Researcher: The target is a winged helix family transcriptional regulator from Clostridia: MRLYVYKLVTTFLYNGVKEVNIVAENKVELGGVLVDFSARRVFVGGEEIRLMPQEFNLLMVLIKYHDCALSREKLLQLAWGYTYAGDTRTVDVHIQKLRQKLGLEKTIQTVFKLGYRLNADI

The starting nanobody, numbered sequentially like the target, is: EVQLVESGGGLVQPGGSLRLSCAASGVTEDIVITGWFRQAPGKGREFVATHQTIFGYERTNYADSVKGRFTISRDNAGNSVYLQMNSLRAEDTAVYYCLFDGFSRESEDLFKPYWGQGTQVTVSS

A model of the two together, with the target as the first chain:
């Protein structure tokens, strides 16, 4: 696991140096959302938001592969399992839940005819 | 550049055990998924087991035919994957292949599967 602070959350500006907040390697901040990977908990503005297990799994995949457009098939494979045979429309439902619950409508973009992308800078 | 070397195959009696190993070298990509597939003579390649880790969260999946008998594991560095095979049966006879699915942001396809050369497992009296 890589240890880094996610740029979307904060660059403390003054003195000309970007401040990289090194959060423990099990946490990331993006789009006003704090994600704790090891506890599998998510917070918006300090308030915990409850996610279903598969919503959290999908969020983890989107964060790990941020700024990459992932097909519904690949997202299903990565978040539900390599040989999972379920309907890819399940991905659409979970994306909608993540956007709504976490306020990530701009951060999680639909890439027309391809799938979805989490934009790390939004 | 990524090379996968399988080992641990061989001849074993029914009810016996084998431990397969797969060592990856030349790994510059992020390895997303590791796993094992098998191919019996005259058959297609069949899923056996996969292991995946995302931010420390681990997930394993098994084919129904091997659940409770086979265990996939991965070393802490993530460059080796293992398959412990217990209670072996004649129908487990196959060439076993390891899989590493690599991710690179620089690749047009982003994900690229790598396969090992295969190791023969024969379960016979």

Modeller: Every structure and binding outcome here is a computed prediction, not a measurement.

Researcher: Would swapping the binder's aspartate 30 to tryptophan and arginine 105 to lysine mature affinity?

Modeller: No, predicted affinity erodes sharply. Asp30 in CDR1 forms a salt bridge with target Lys64, while Arg105 in CDR3 hydrogen-bonds to the target backbone at Lys64 and His66. The variant has no reliable pose, and either swap could be responsible.

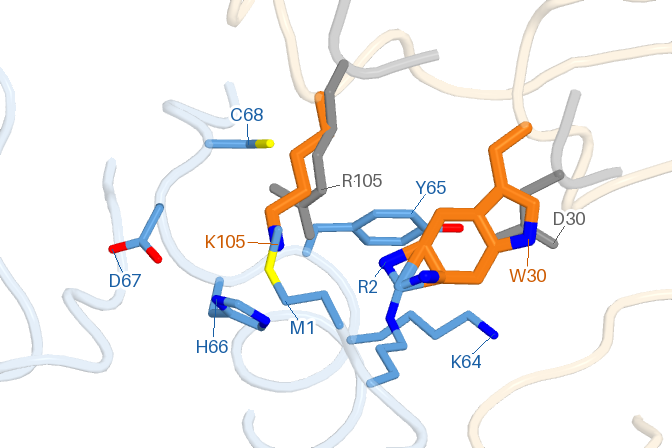
Aspartate 30 to tryptophan and arginine 105 to lysine near target Lys64 and His66, with old side chains gray, new ones orange and target residues blue. Only one of the repeated predictions is pictured each time, with dashes for its possible hydrogen bonds; a bond that most other predictions lack is treated as absent in the text.

Researcher: True or false: arginine 59 to tyrosine, leucine 99 to proline and phenylalanine 111 to serine would favor binding.

Modeller: False; predicted binding is far weaker. Originally, CDR2's Arg59 meets target Ala79 and Trp80. In CDR3, Leu99 touches target Tyr82, and Phe111 covers target Tyr65, Leu70, Lys74 and Leu78. The variant cannot be placed confidently; proline may distort the backbone, and serine offers little hydrophobic surface.

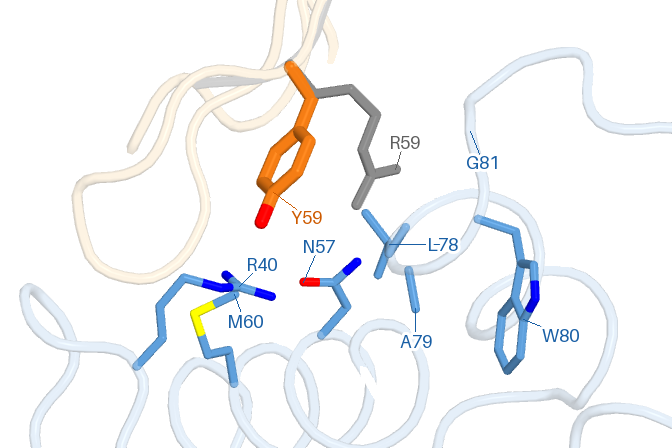
Arginine 59 to tyrosine, overlaid on the earlier pose, near target Ala79 and Trp80.

Researcher: What does phenylalanine 55 to valine do to binding?

Modeller: Predicted binding weakens. This CDR2 ring nestles against target Phe37, Met60, Ile63 and Lys64. Valine reaches only Phe37 and Lys64, suggesting it is too short to fill this largely hydrophobic patch.

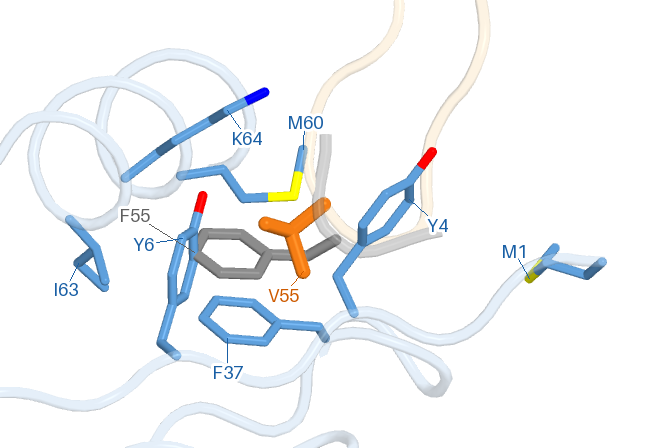
Phenylalanine 55 to valine near target Phe37, Met60, Ile63 and Lys64.

Researcher: How would the binder fare with aspartate 30 to glutamate and arginine 59 to asparagine?

Modeller: It is predicted to fare better, and becomes the incumbent. Glu30 keeps the salt bridge to target Lys64, while Asn59 gives up the contacts with target Ala79 and Trp80. Glutamate's reach may suit the bridge, but the contacts don't explain the gain or single out either swap.

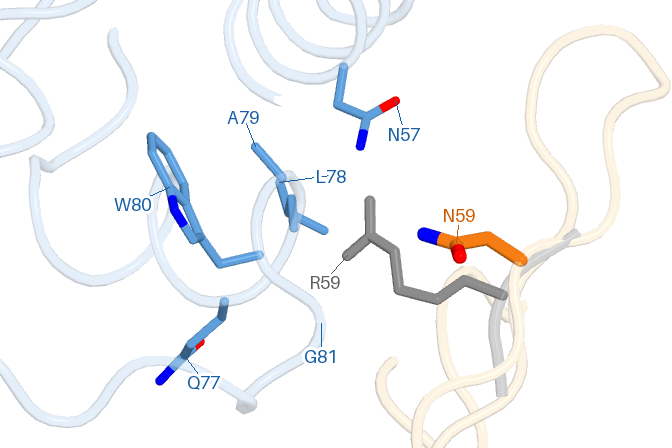
Arginine 59 to asparagine near target Ala79 and Trp80.

Researcher: Would leucine 110 to threonine mature affinity?

Modeller: No, modelled affinity drops. Leu110 in CDR3 rests against target Cys68, whereas the smaller, more polar threonine finds no lasting partner. Binder Leu99 also loses target Tyr82, so reduced hydrophobic contact is a plausible cause.

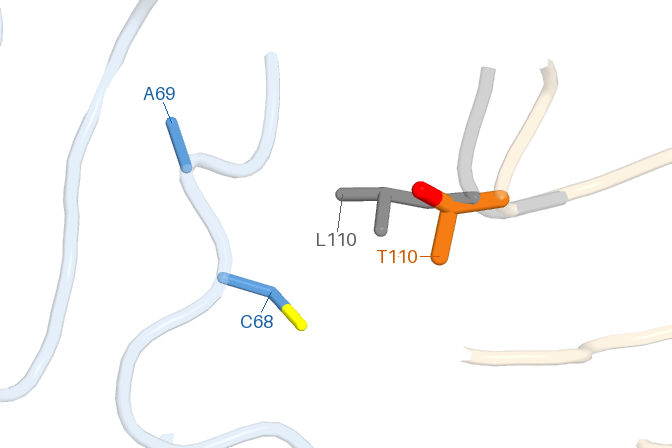
Leucine 110 to threonine near target Cys68 and Ala69.

Researcher: True or false: aspartate 101 to glutamate with phenylalanine 103 to leucine would favor binding.

Modeller: False; these CDR3 swaps are predicted to disfavor it heavily. Glu101 retains the salt bridge to target Lys74 and adds a hydrogen bond to target Tyr82, while Leu103 keeps target Tyr65 but loses Cys68. Binder Glu30 also loses its salt bridge, suggesting that the disturbance spreads.

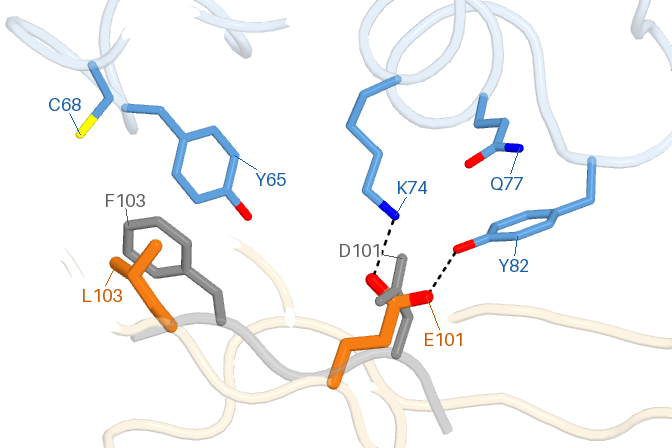
Aspartate 101 to glutamate and phenylalanine 103 to leucine near target Tyr65, Cys68, Lys74 and Tyr82.

Researcher: What follows from valine 32 to isoleucine, threonine 50 to valine and phenylalanine 103 to valine?

Modeller: Predicted binding becomes far weaker, with no dependable pose. In the incumbent, CDR1's Val32 and CDR3's Phe103 both touch target Tyr65, and CDR2's Thr50 hydrogen-bonds to the backbone of target Gly81. Losing the hydroxyl or the ring could matter.

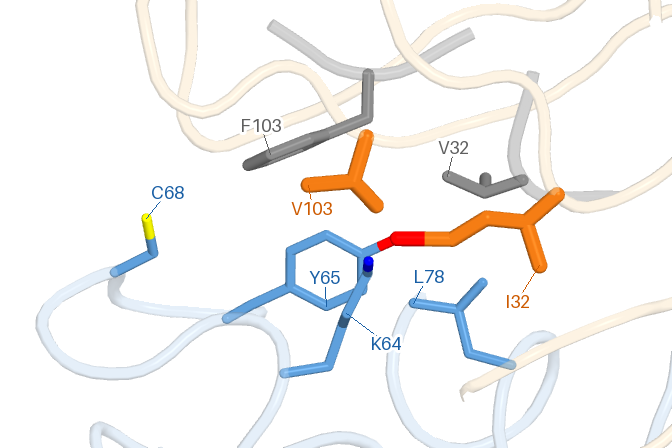
Phenylalanine 103 to valine and valine 32 to isoleucine near target Tyr65 and Cys68.

Researcher: How would phenylalanine 55 to methionine fare?

Modeller: On par in the predictions, so the incumbent stays. Methionine keeps target Phe37, Met60 and Lys64, though not Ile63. A long, flexible hydrophobic chain apparently replaces the ring better than valine does.

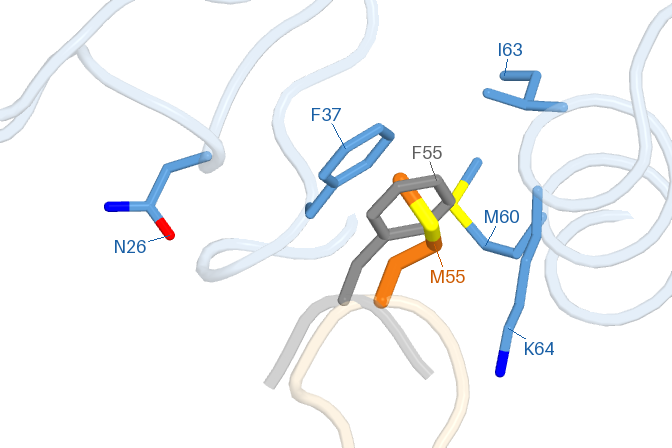
Phenylalanine 55 to methionine near target Phe37, Met60 and Lys64.

Researcher: Would valine 32 to isoleucine with arginine 105 to leucine mature affinity?

Modeller: No, computed affinity falls steeply. Ile32 still meets target Tyr65, but Leu105 only grazes target Cys68 and loses arginine's hydrogen bonds to the target backbone. Leucine's side chain has no donor, which is a likely cause, though Ile32 may contribute.

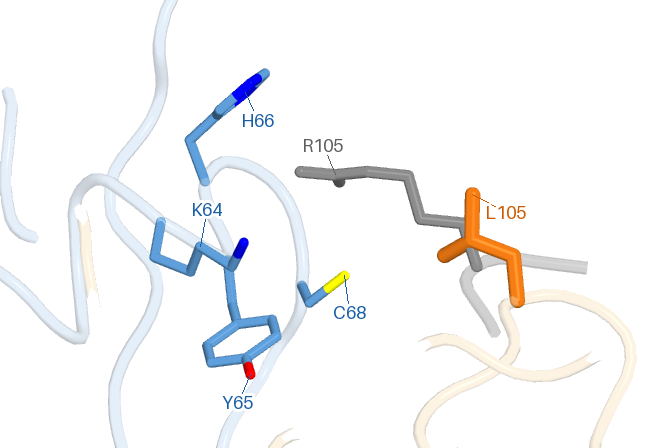
Arginine 105 to leucine near target Lys64, His66 and Cys68.

Researcher: True or false: valine 32 to alanine would favor binding.

Modeller: True in the predictions, making this variant the incumbent. Valine sits against target Tyr65, whereas alanine just brushes Tyr65 and Leu78. Binder Ile54 and Phe55 lose target Val61 and Met60, respectively. Less bulk might ease crowding, but the contacts offer no clear explanation.

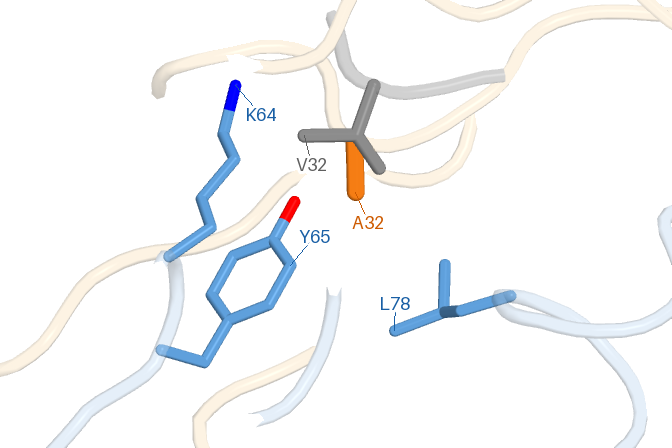
Valine 32 to alanine near target Tyr65 and Leu78.

Researcher: What happens with glutamate 30 to tyrosine, isoleucine 54 to glutamine and arginine 105 to leucine?

Modeller: Modelled binding becomes much weaker. All three original residues engage target Lys64: Glu30 by charge, CDR2's Ile54 by packing, and Arg105 by hydrogen bonding. Disrupting them together may release that region, though no trustworthy pose confirms it.

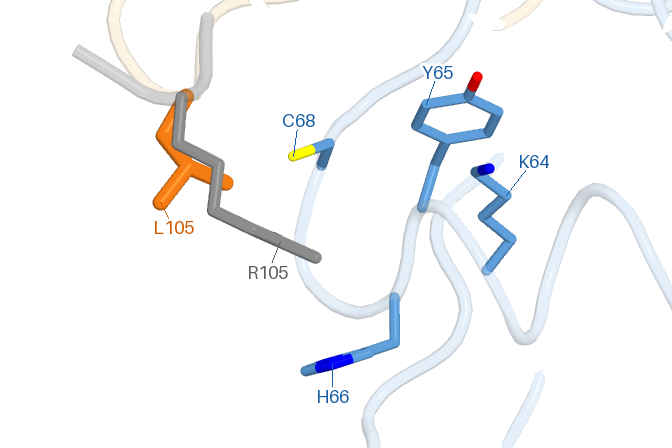
Arginine 105 to leucine, overlaid on the earlier pose, near target Lys64 and His66.

Researcher: How would phenylalanine 55 to tryptophan, tyrosine 57 to methionine and phenylalanine 111 to valine fare?

Modeller: About level in predicted binding, so the incumbent remains. Trp55 extends the ring's contacts to target Glu25, Val28 and Met60, and CDR2's Met57 keeps target Phe37 and Ser38. Val111 loses phenylalanine's packing, instead hydrogen-bonding through its backbone to target Lys74. Gains and losses may cancel.

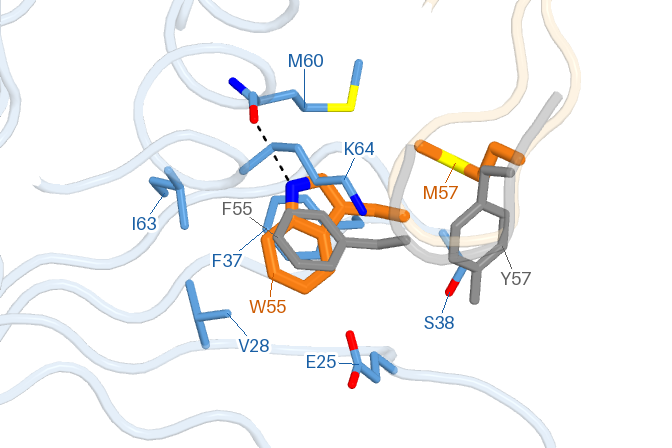
Phenylalanine 55 to tryptophan and tyrosine 57 to methionine near target Val28, Phe37, Ser38 and Met60.

Researcher: Would phenylalanine 103 to methionine mature affinity?

Modeller: No, predicted affinity declines. Methionine loses the ring's hold on target Tyr65 and Cys68, and binder Arg105 loses its bonds to the target backbone. The rigid ring may help position this stretch of CDR3.

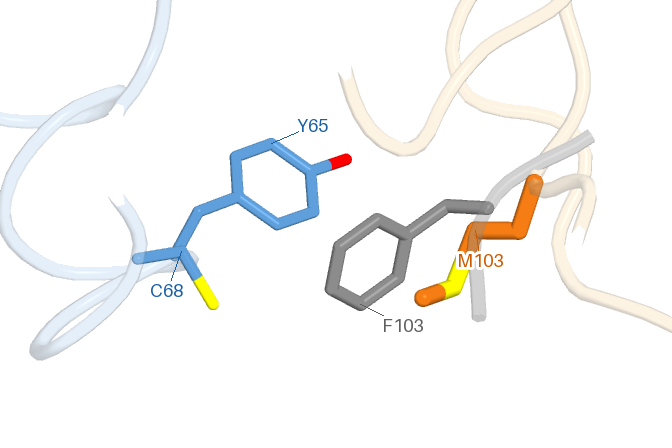
Phenylalanine 103 to methionine near target Tyr65 and Cys68.

Researcher: True or false: threonine 34 to valine, aspartate 101 to leucine and proline 113 to aspartate would favor binding.

Modeller: True; predicted binding improves, and this becomes the incumbent. Leu101 trades the salt bridge with target Lys74 for glancing contacts with Lys74, Leu78 and Tyr82. In CDR3, Asp113 newly skims that lysine, perhaps compensating for the charge. CDR1's position 34 has no steady target contact either way, while binder Glu30 gains a hydrogen bond to target Tyr65. No swap can be credited alone.

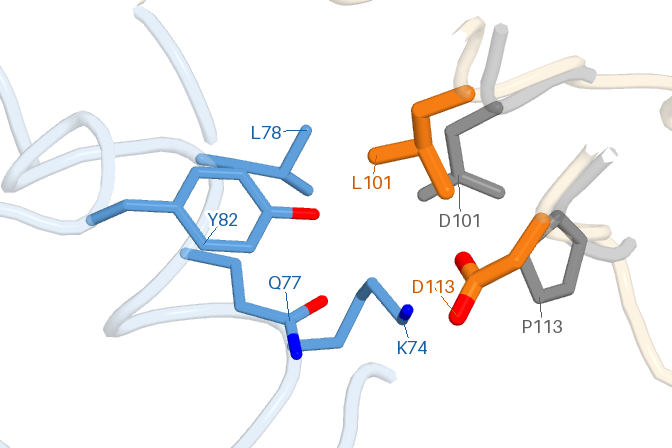
Aspartate 101 to leucine and proline 113 to aspartate near target Lys74, Leu78 and Tyr82.

Researcher: What consequence does phenylalanine 111 to leucine have?

Modeller: Predicted binding weakens. Leucine keeps target Leu70, Lys74 and Leu78 but misses Tyr65, and binder Phe103 loses target Cys68. The ring probably spans this surface better.

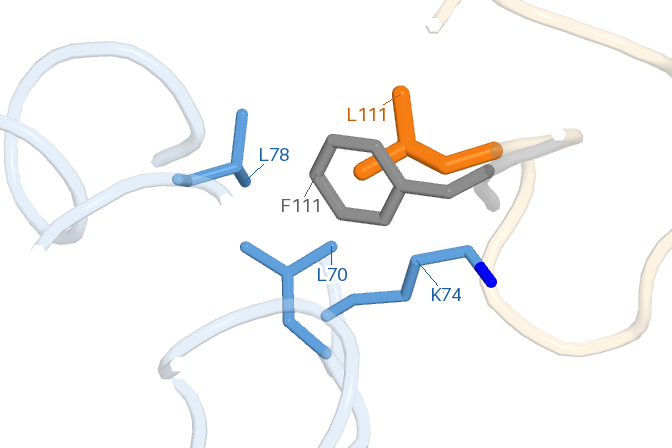
Phenylalanine 111 to leucine, with the old binder overlaid on the new pose, near target Leu70, Lys74 and Leu78.

Researcher: Which design is best overall?

Modeller: The incumbent carrying Glu30, Ala32, Val34, Asn59, Leu101 and Asp113, predicted to bind far better than the start: EVQLVESGGGLVQPGGSLRLSCAASGVTEEIAIVGWFRQAPGKGREFVATHQTIFGYENTNYADSVKGRFTISRDNAGNSVYLQMNSLRAEDTAVYYCLFLGFSRESEDLFKDYWGQGTQVTVSS

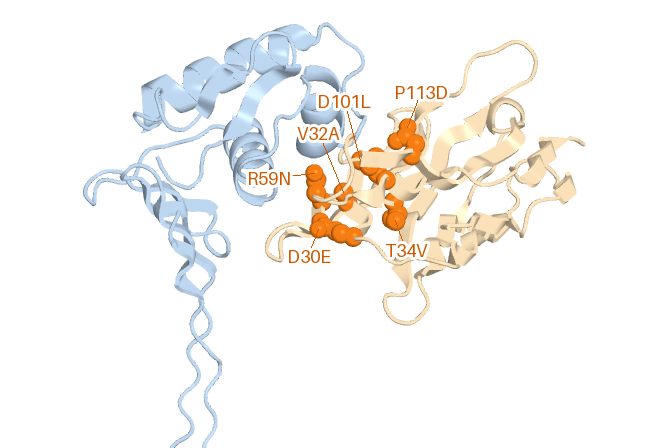
The final complex, with the target pale blue, the binder pale orange and side chains differing from the start as orange spheres.

Researcher: What does this target want from a binder?

Modeller: The predictions favor aromatic rings at binder positions 103 and 111 around target Tyr65, leucine at 110 against target Cys68, and a large hydrophobic side chain at 55. Around target Lys64, they appear to favor an acid at 30, isoleucine at 54 and arginine at 105, though that evidence comes from combined swaps. Binder Ile33, Phe37, Phe47, Thr50 and Leu99 supply a mostly hydrophobic seat for target Tyr82.

They also favor alanine over valine at binder position 32, while Arg59 and the Asp101 salt bridge seem dispensable alongside their accompanying swaps. They argue against shrinking the binder's hydrophobic anchors without compensation, or removing its polar bonds to target Lys64 and His66.